# Nanobody substitutions against a bacterial DUF190 domain-containing protein

Target, a bacterial DUF190 domain-containing protein: MTGIYLKFYVHEHHQHHGILLYEWLLERAKKLGIHGGSAFRAIAGFGQHGVLHEDHFFELAGNLPVEVVFMVSDEEAAQLLELIRQEKMHIFYVKIPAEYGVSNGE

Starting nanobody (numbered sequentially, not by an antibody scheme): QVQLVESGGGLVQPGGSLRLSCVASGFSVSESTSNWFRQAPGKEREFVAGVFNDDGSTYYADSVKGRFTVSRDDAKNTVYLQMNSLKPEDTGVYYCKRHNEARDETLWGQGTQVTVSS

Folding the sequences together gives this model.
């Protein structure tokens, strides 16, 4: 199968509609019928403001990047991106063309 | 047997309006996220508009924003697509899709033809 590996980068404490933004993304994707998604917390990060989080030394930073990933069709990617745009959010994302499948365990 | 049935398509002049309906005998709109897609001849199917079941929020493809409005009527188990200021590039077969997240079930309609031509 072919599709898009879609990655969003959000701050772990960023909220949208009263829940964490990465949770909101996963919930919206699930409601659209996207088959799966994952959120991964960075152990350290450097981003939008050029500032390394002050507790990086102890790996306990308070607002680290969370990578939210989906394996989606072009249609599903367009749906998610349009949803984000209409929510007036500015989220860094990466689209990677991909081939994917499920391994046969036999 | 549960089916989604689209209706309301037809031939219309540029600048005209159409209202599409998507109804089912089951697969409740109140428990499902509903989406409209379209497919022009020789093109891939593309997203048009959607409405979420939990908060009723709507979202639109950039090409139709401001011209199309998606809505639902829970009593009639129906989702509508109001299409205004139609353009020739809106021509295609329009499909409705419903996804019930709790049951992990997806249903598609067979489509309704929309033709915008003078």
């Amino acid at each position: 199968m072919t599709g898009i590996y879609l990655k969003f980068y959000v701050h772990e404490h960023h909220q949208h509609h009263g829940i964490l933004l990465y949770e909101w993304l996963l919930e919206r994707a699930k409601k659209l019928g996207i088959h799966g998604g994952s959120a991964f917390r960075a152990i350290a990060g450097f981003g939008q403001h050029g500032v390394l989080h002050e507790d990086h030394f102890f790996e306990l930073a308070g607002n680290l990047p969370v990578e939210v990933v989906f394996m989606v069709s072009d249609e599903e990617a367009a749906q998610l991106l349009e949803l984000i745009r209409q929510e007036k959010m500015h989220i860094f994302y990466v689209k990677i063309p991909a081939e994917y499948g499920v391994s046969n365990g036999e | 047997q549960v089916q989604l049935v689209e209706s309301g398509g037809g031939l219309v002049q540029p600048g005209g309006s159409l209202r599409l309906s998507c109804v089912a005998s089951g697969f409740s709109v109140s428990e499902s996220t509903s989406n409209w897609f379209r497919q022009a001849p020789g093109k891939e199917r593309e997203f048009v508009a959607g409405v979420f079941n939990d908060d009723g929020s709507t979202y639109y493809a950039d090409s139709v924003k401001g011209r199309f409005t998606v809505s639902r009527d829970d009593a009639k188990n129906t989702v509508y697509l109001q299409m205004n200021s139609l353009k020739p590039e809106d021509t295609g077969v329009y499909y409705c899709k419903r996804h019930n997240e709790a049951r992990d079930e997806t249903l598609w309609g067979q489509g309704t033809q929309v033709t915008v031509s003078s």

All structures and outcomes here are computed predictions, with nothing measured in the lab.

## Step 1: E101Y

The nanobody's CDR3 Glu101 rests against target Lys30 and Lys31, forming a salt bridge with the latter. With tyrosine here, predicted affinity falls, so the starting design remains the parent, the design the next step builds on.

The ring touches both lysines, and binder Thr58 gains a backbone hydrogen bond to target Gln86. In this parent, that apparently does not repay the lost charge pair.

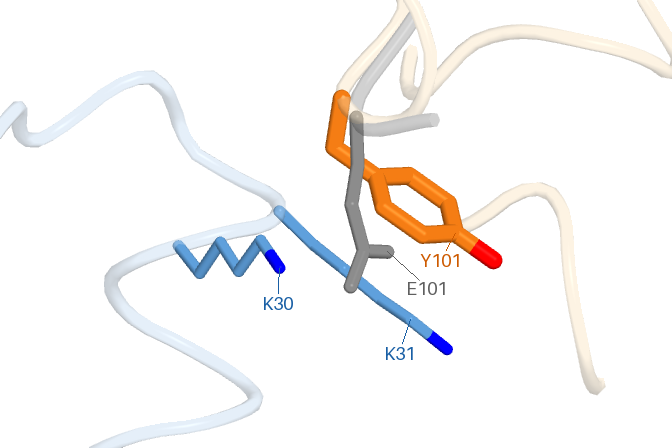
E101Y beside target Lys30 and Lys31, with the old side chain gray, the new one orange and target residues blue. Only one of the repeated predictions is pictured each time, with dashes for its possible hydrogen bonds; the text counts only contacts that most of the models share.

## Step 2: Y59K

Tyr59 in CDR2 lies against target Leu32, Gln79 and Leu83 and hydrogen-bonds to Gln79. The lysine variant is predicted to bind far worse and is dropped.

No reliable complex emerges. A flexible, charged chain is probably a poor cover for two leucines.

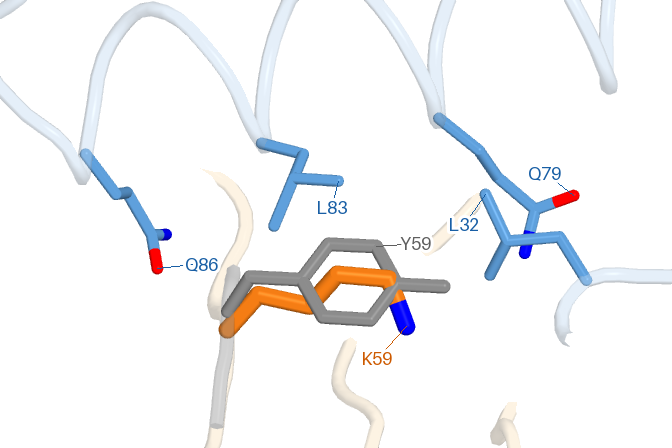
Y59K with target Leu32, Gln79, Leu83 and Gln86.

## Step 3: N53F

CDR2's Asn53 hydrogen-bonds to target Lys31. Swapping in phenylalanine is expected to help, and this becomes the parent.

Phe53 leans on the same lysine. Beneath its charged tip, lysine has a hydrocarbon stem, which may offer a ring more than the hydrogen bond was worth.

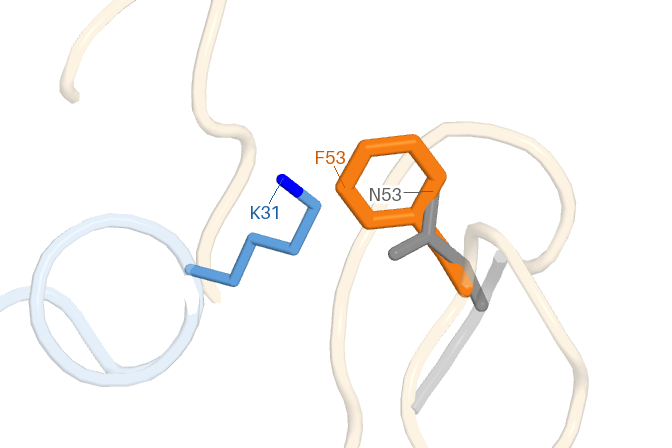
N53F next to target Lys31.

## Step 4: T58L

Thr58 in CDR2 hydrogen-bonds to target Gln86 through its backbone. Leucine leaves predicted binding about the same, and the parent keeps threonine.

Leu58 only grazes Gln86, suggesting that this side chain matters little to the interface.

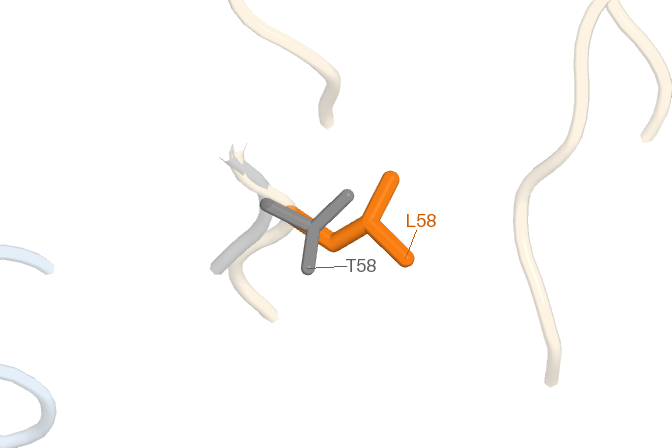
T58L, with no target residue near enough to draw.

## Step 5: Y59R

Arginine replaces the binder tyrosine that contacts target Leu32, Gln79 and Leu83. Predicted binding is weaker, so Tyr59 stays.

Arg59 touches Leu83 and Gln86 instead. Binder Thr33 also stops packing against target Lys31, and binder Lys97 loses its hydrogen bond to the target's Leu32 backbone. The ring may help seat its neighbors.

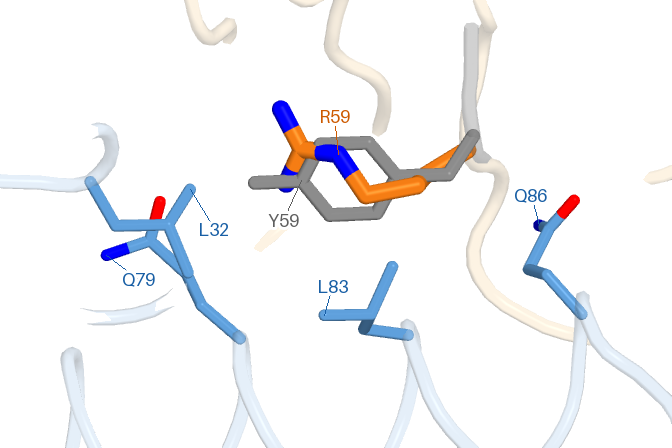
Y59R among target Leu32, Gln79, Leu83 and Gln86.

## Step 6: H99M

His99 in CDR3 sits against target Leu32 and Gly33, where a helix gives way to a loop. Methionine sharply lowers predicted affinity and is discarded.

Met99 touches the same pair, but the binder loses Tyr59's packing against target Gln79 and Lys97's bond to target Leu32. A compact, rigid ring may position the binder better than a flexible chain.

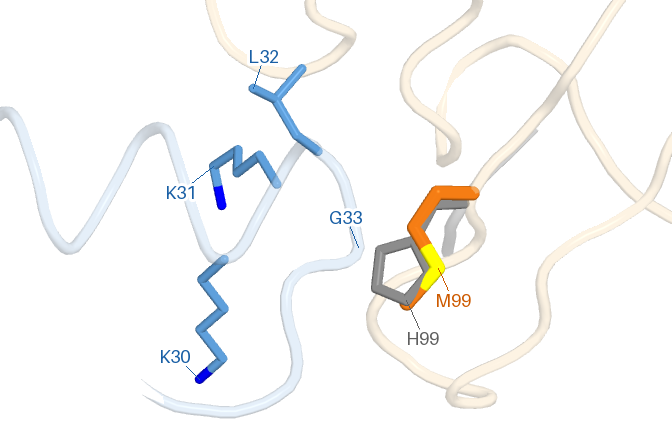
H99M beside target Lys30, Lys31, Leu32 and Gly33.

## Step 7: F52W and D104Q

CDR2's Phe52 nestles among target Arg28, Lys31, Leu32 and Leu83, while CDR3's Asp104 has no consistent contact. Together, the substitutions are expected to hurt badly, and neither is kept.

Trp52 reaches the same four residues and Gln104 brushes target Lys30. Three binder contacts disappear: Thr33 with target Lys31, Asp55's salt bridge with target Arg28, and Tyr59 with target Leu32. Crowding by tryptophan is plausible, but the two effects cannot be separated.

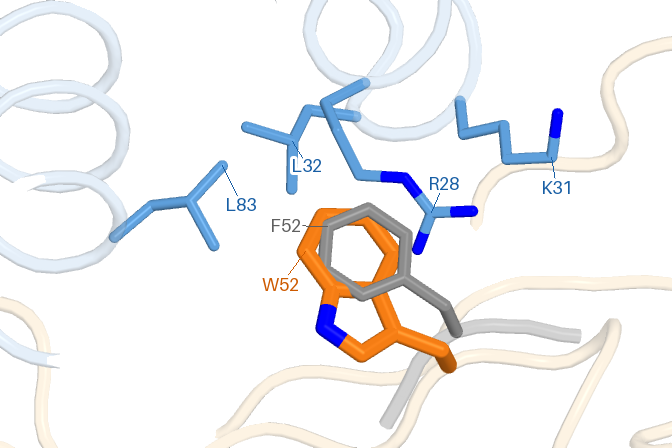
F52W with target Arg28, Lys31, Leu32 and Leu83.

## Step 8: F52G

Glycine removes the binder ring lying among target Arg28, Lys31, Leu32 and Leu83. Predicted binding is much weaker, and the parent stands.

The nanobody has no dependable placement, probably because a side chain bridging two target helices is gone.

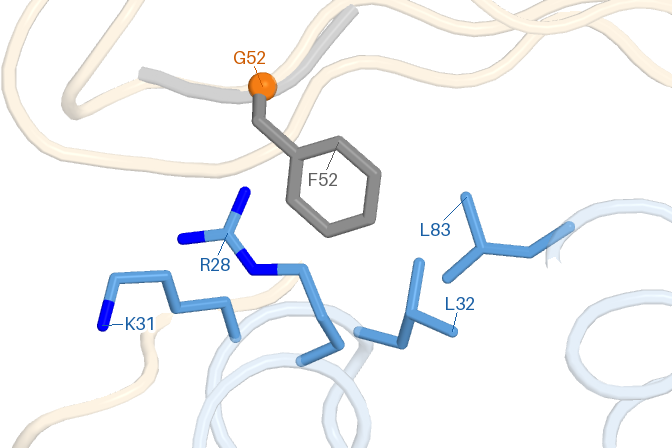
F52G laid onto the parent's pose, with target Arg28, Lys31, Leu32 and Leu83.

## Step 9: F53I

Binder Phe53, which rests on target Lys31, becomes isoleucine. This variant is predicted to bind worse and is set aside.

Ile53 still touches Lys31. Binder Lys97 moves its hydrogen bond from target Leu32 to Gln79, and binder Tyr59 loses Leu32. Hydrophobicity alone seems insufficient, and a flat ring may fit better than a branched chain.

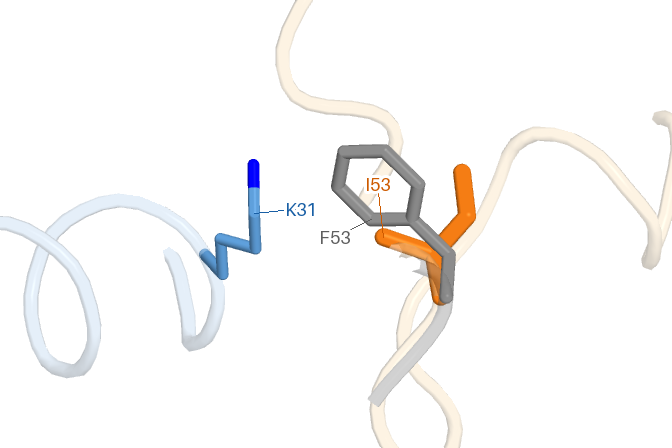
F53I against target Lys31.

## Step 10: S57V and E101Y

CDR2's Ser57 just brushes target Arg28, and binder Glu101 now forms salt bridges with target Lys30 and Lys31. Predicted affinity rises with the pair, and both enter the parent.

Val57 lightly touches target Arg28 and Glu87, while Tyr101 lies against both lysines. Binder Lys97 switches from target Leu32 to Gln79. Binder Thr33 loses its packing against Lys31, and binder Asp54 its salt bridge to Arg28.

These contacts do not explain the gain. E101Y alone was expected to hurt an earlier parent and S57V is untested alone, so neither can take the credit.

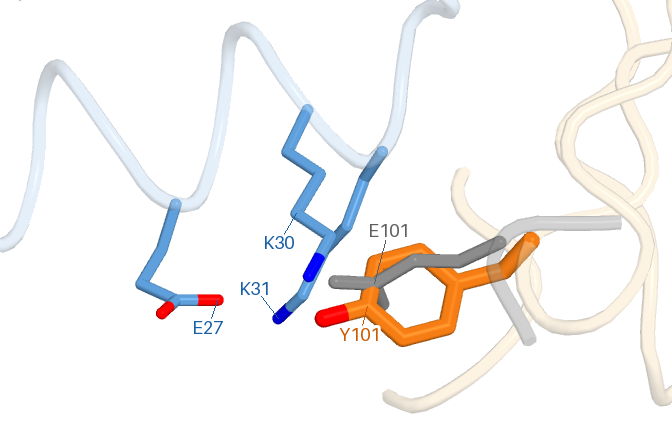
E101Y near target Glu27, Lys30 and Lys31.

## Step 11: Y59R

Arginine is tried in the new parent, where binder Tyr59 contacts target Gln79 and Leu83. It is predicted to bind far worse and is not kept.

This time no credible pose appears. As before, a long cation seems unable to replace the ring on this helix.

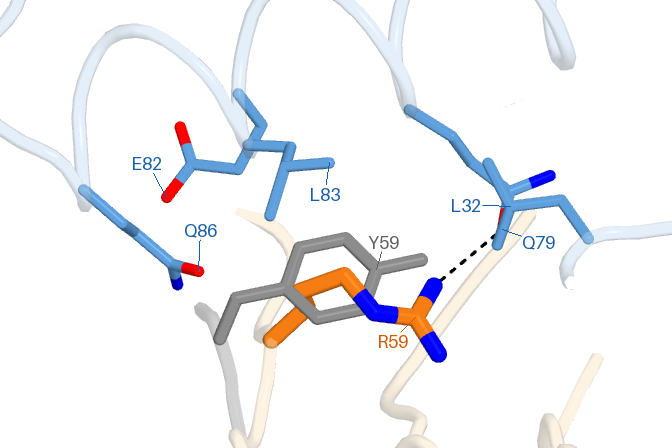
Y59R with target Leu32, Gln79, Glu82, Leu83 and Gln86.

## Step 12: F53L and D54A

Both CDR2 residues touch target Lys31, and Asp54 also forms a salt bridge with it. Predicted affinity falls steeply, leaving the parent unchanged.

The complex cannot be modelled with confidence. Lys31 loses a ring and a countercharge at once, and either loss could be responsible.

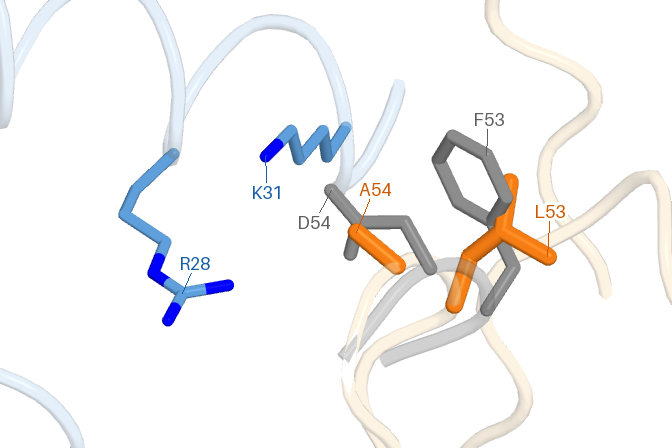
F53L and D54A laid onto the parent's pose, near target Arg28 and Lys31.

## Step 13: N35G

Asn35, at the end of CDR1, hydrogen-bonds to target Gln79. With glycine, predicted binding is stronger, and the variant becomes the parent.

Gly35 makes no lasting contact, but the binder's framework Trp108 now meets target Glu75. Removing the side chain may let the helix settle closer, with binder Lys97 still supplying a partner for Gln79.

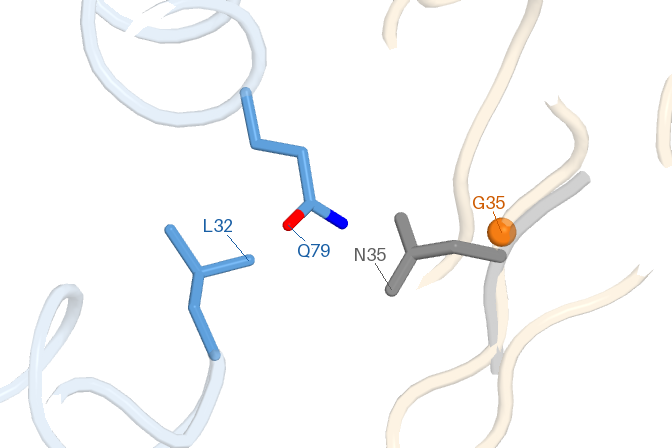
N35G near target Leu32 and Gln79.

## Step 14: D55Y and K97S

CDR2's Asp55 forms a salt bridge with target Arg28, and CDR3's Lys97 hydrogen-bonds to target Gln79. The double variant is predicted to bind much worse and is dropped.

No trustworthy pose remains. Two separate polar anchors vanish together, so the share of each is unknown.

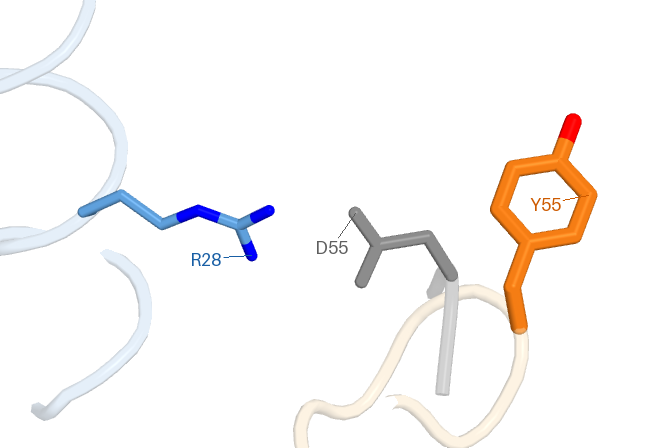
D55Y laid onto the parent's pose, beside target Arg28.

## Step 15: D104N

Binder Asp104 only skims His35 in a target loop. Asparagine is expected to make no real difference, and the parent is retained.

Asn104 has no persistent contact, so the charge at this peripheral position appears dispensable.

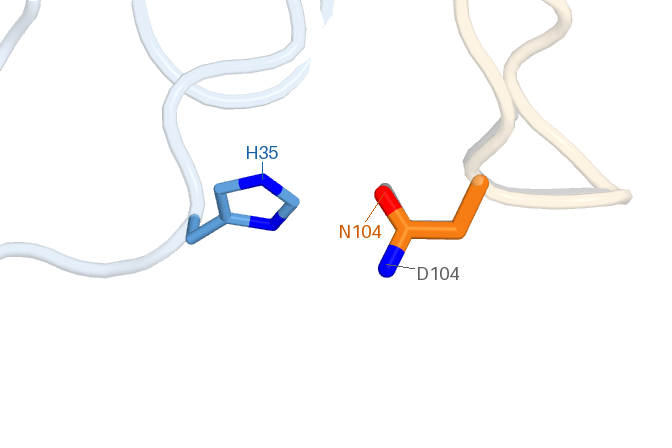
D104N near target His35.

## Step 16: K97I

Isoleucine replaces binder Lys97, the hydrogen-bond partner of target Gln79. Predicted affinity drops sharply, so lysine stays.

Ile97 makes no stable target contact. It is shorter and cannot donate a side-chain hydrogen bond, suggesting that reach and a polar tip matter here. Losing Lys97 may also explain part of step 14.

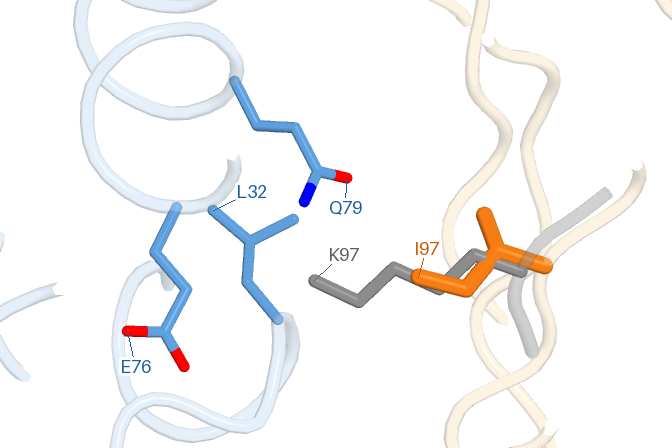
K97I with target Leu32, Glu76 and Gln79.

## Step 17: D54G

Binder Asp54 lies against target Lys31 and pairs with its charge. Glycine is expected to hurt greatly and is not adopted.

The nanobody takes a different pose, with Gly54 out of regular contact. The lost salt bridge is a likely cause, though glycine may also loosen CDR2.

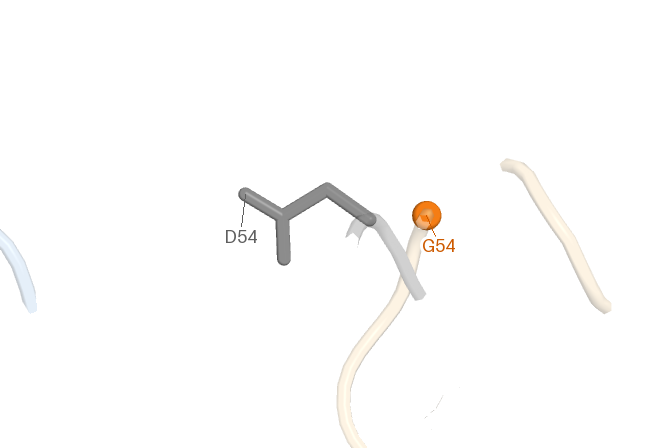
D54G with the parent laid onto the new pose, and no target residue close enough to draw.

## What the predictions favor

The best design is the parent from step 13, carrying N35G, N53F, S57V and E101Y. Its interface is modelled confidently, and it is predicted to bind far better than the start.

Final nanobody: QVQLVESGGGLVQPGGSLRLSCVASGFSVSESTSGWFRQAPGKEREFVAGVFFDDGVTYYADSVKGRFTVSRDDAKNTVYLQMNSLKPEDTGVYYCKRHNYARDETLWGQGTQVTVSS

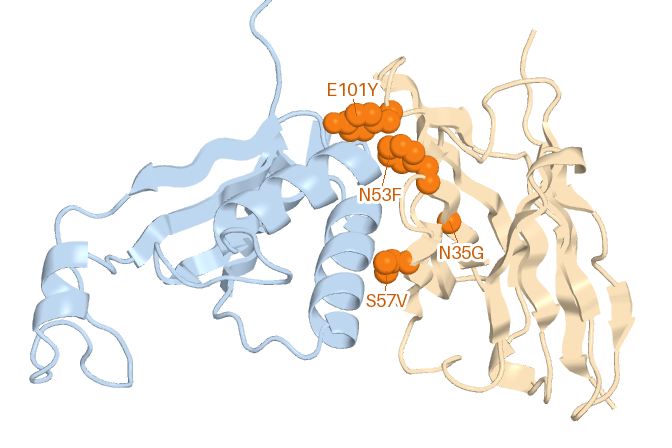
The final complex, with the target pale blue, the binder pale orange and side chains that differ from the start as orange spheres.

Around the target's Arg28 to Gly33 stretch, the predictions favor rings backed by acids. Binder Phe52 spans Arg28, Lys31, Leu32 and Leu83, Phe53 covers Lys31, and His99 meets Leu32 and Gly33. Asp54 pairs with Lys31 and Asp55 with Arg28, although Asp55 was never changed alone. Val57 and Tyr101 are supported only as a pair.

Along the target helix bearing Gln79 and Leu83, they favor an aromatic at binder position 59, a long hydrogen-bond donor at 97 and, alongside that donor, glycine at 35. Framework Phe37, Arg45, Phe47, Tyr60, Asp62 and Trp108 also contact this helix but are untested. Binder positions 58 and 104 tolerate the single substitutions tried.

The predictions argue against lysine or arginine at binder position 59, glycine at 52 or 54, methionine at 99, and isoleucine at 53 or 97.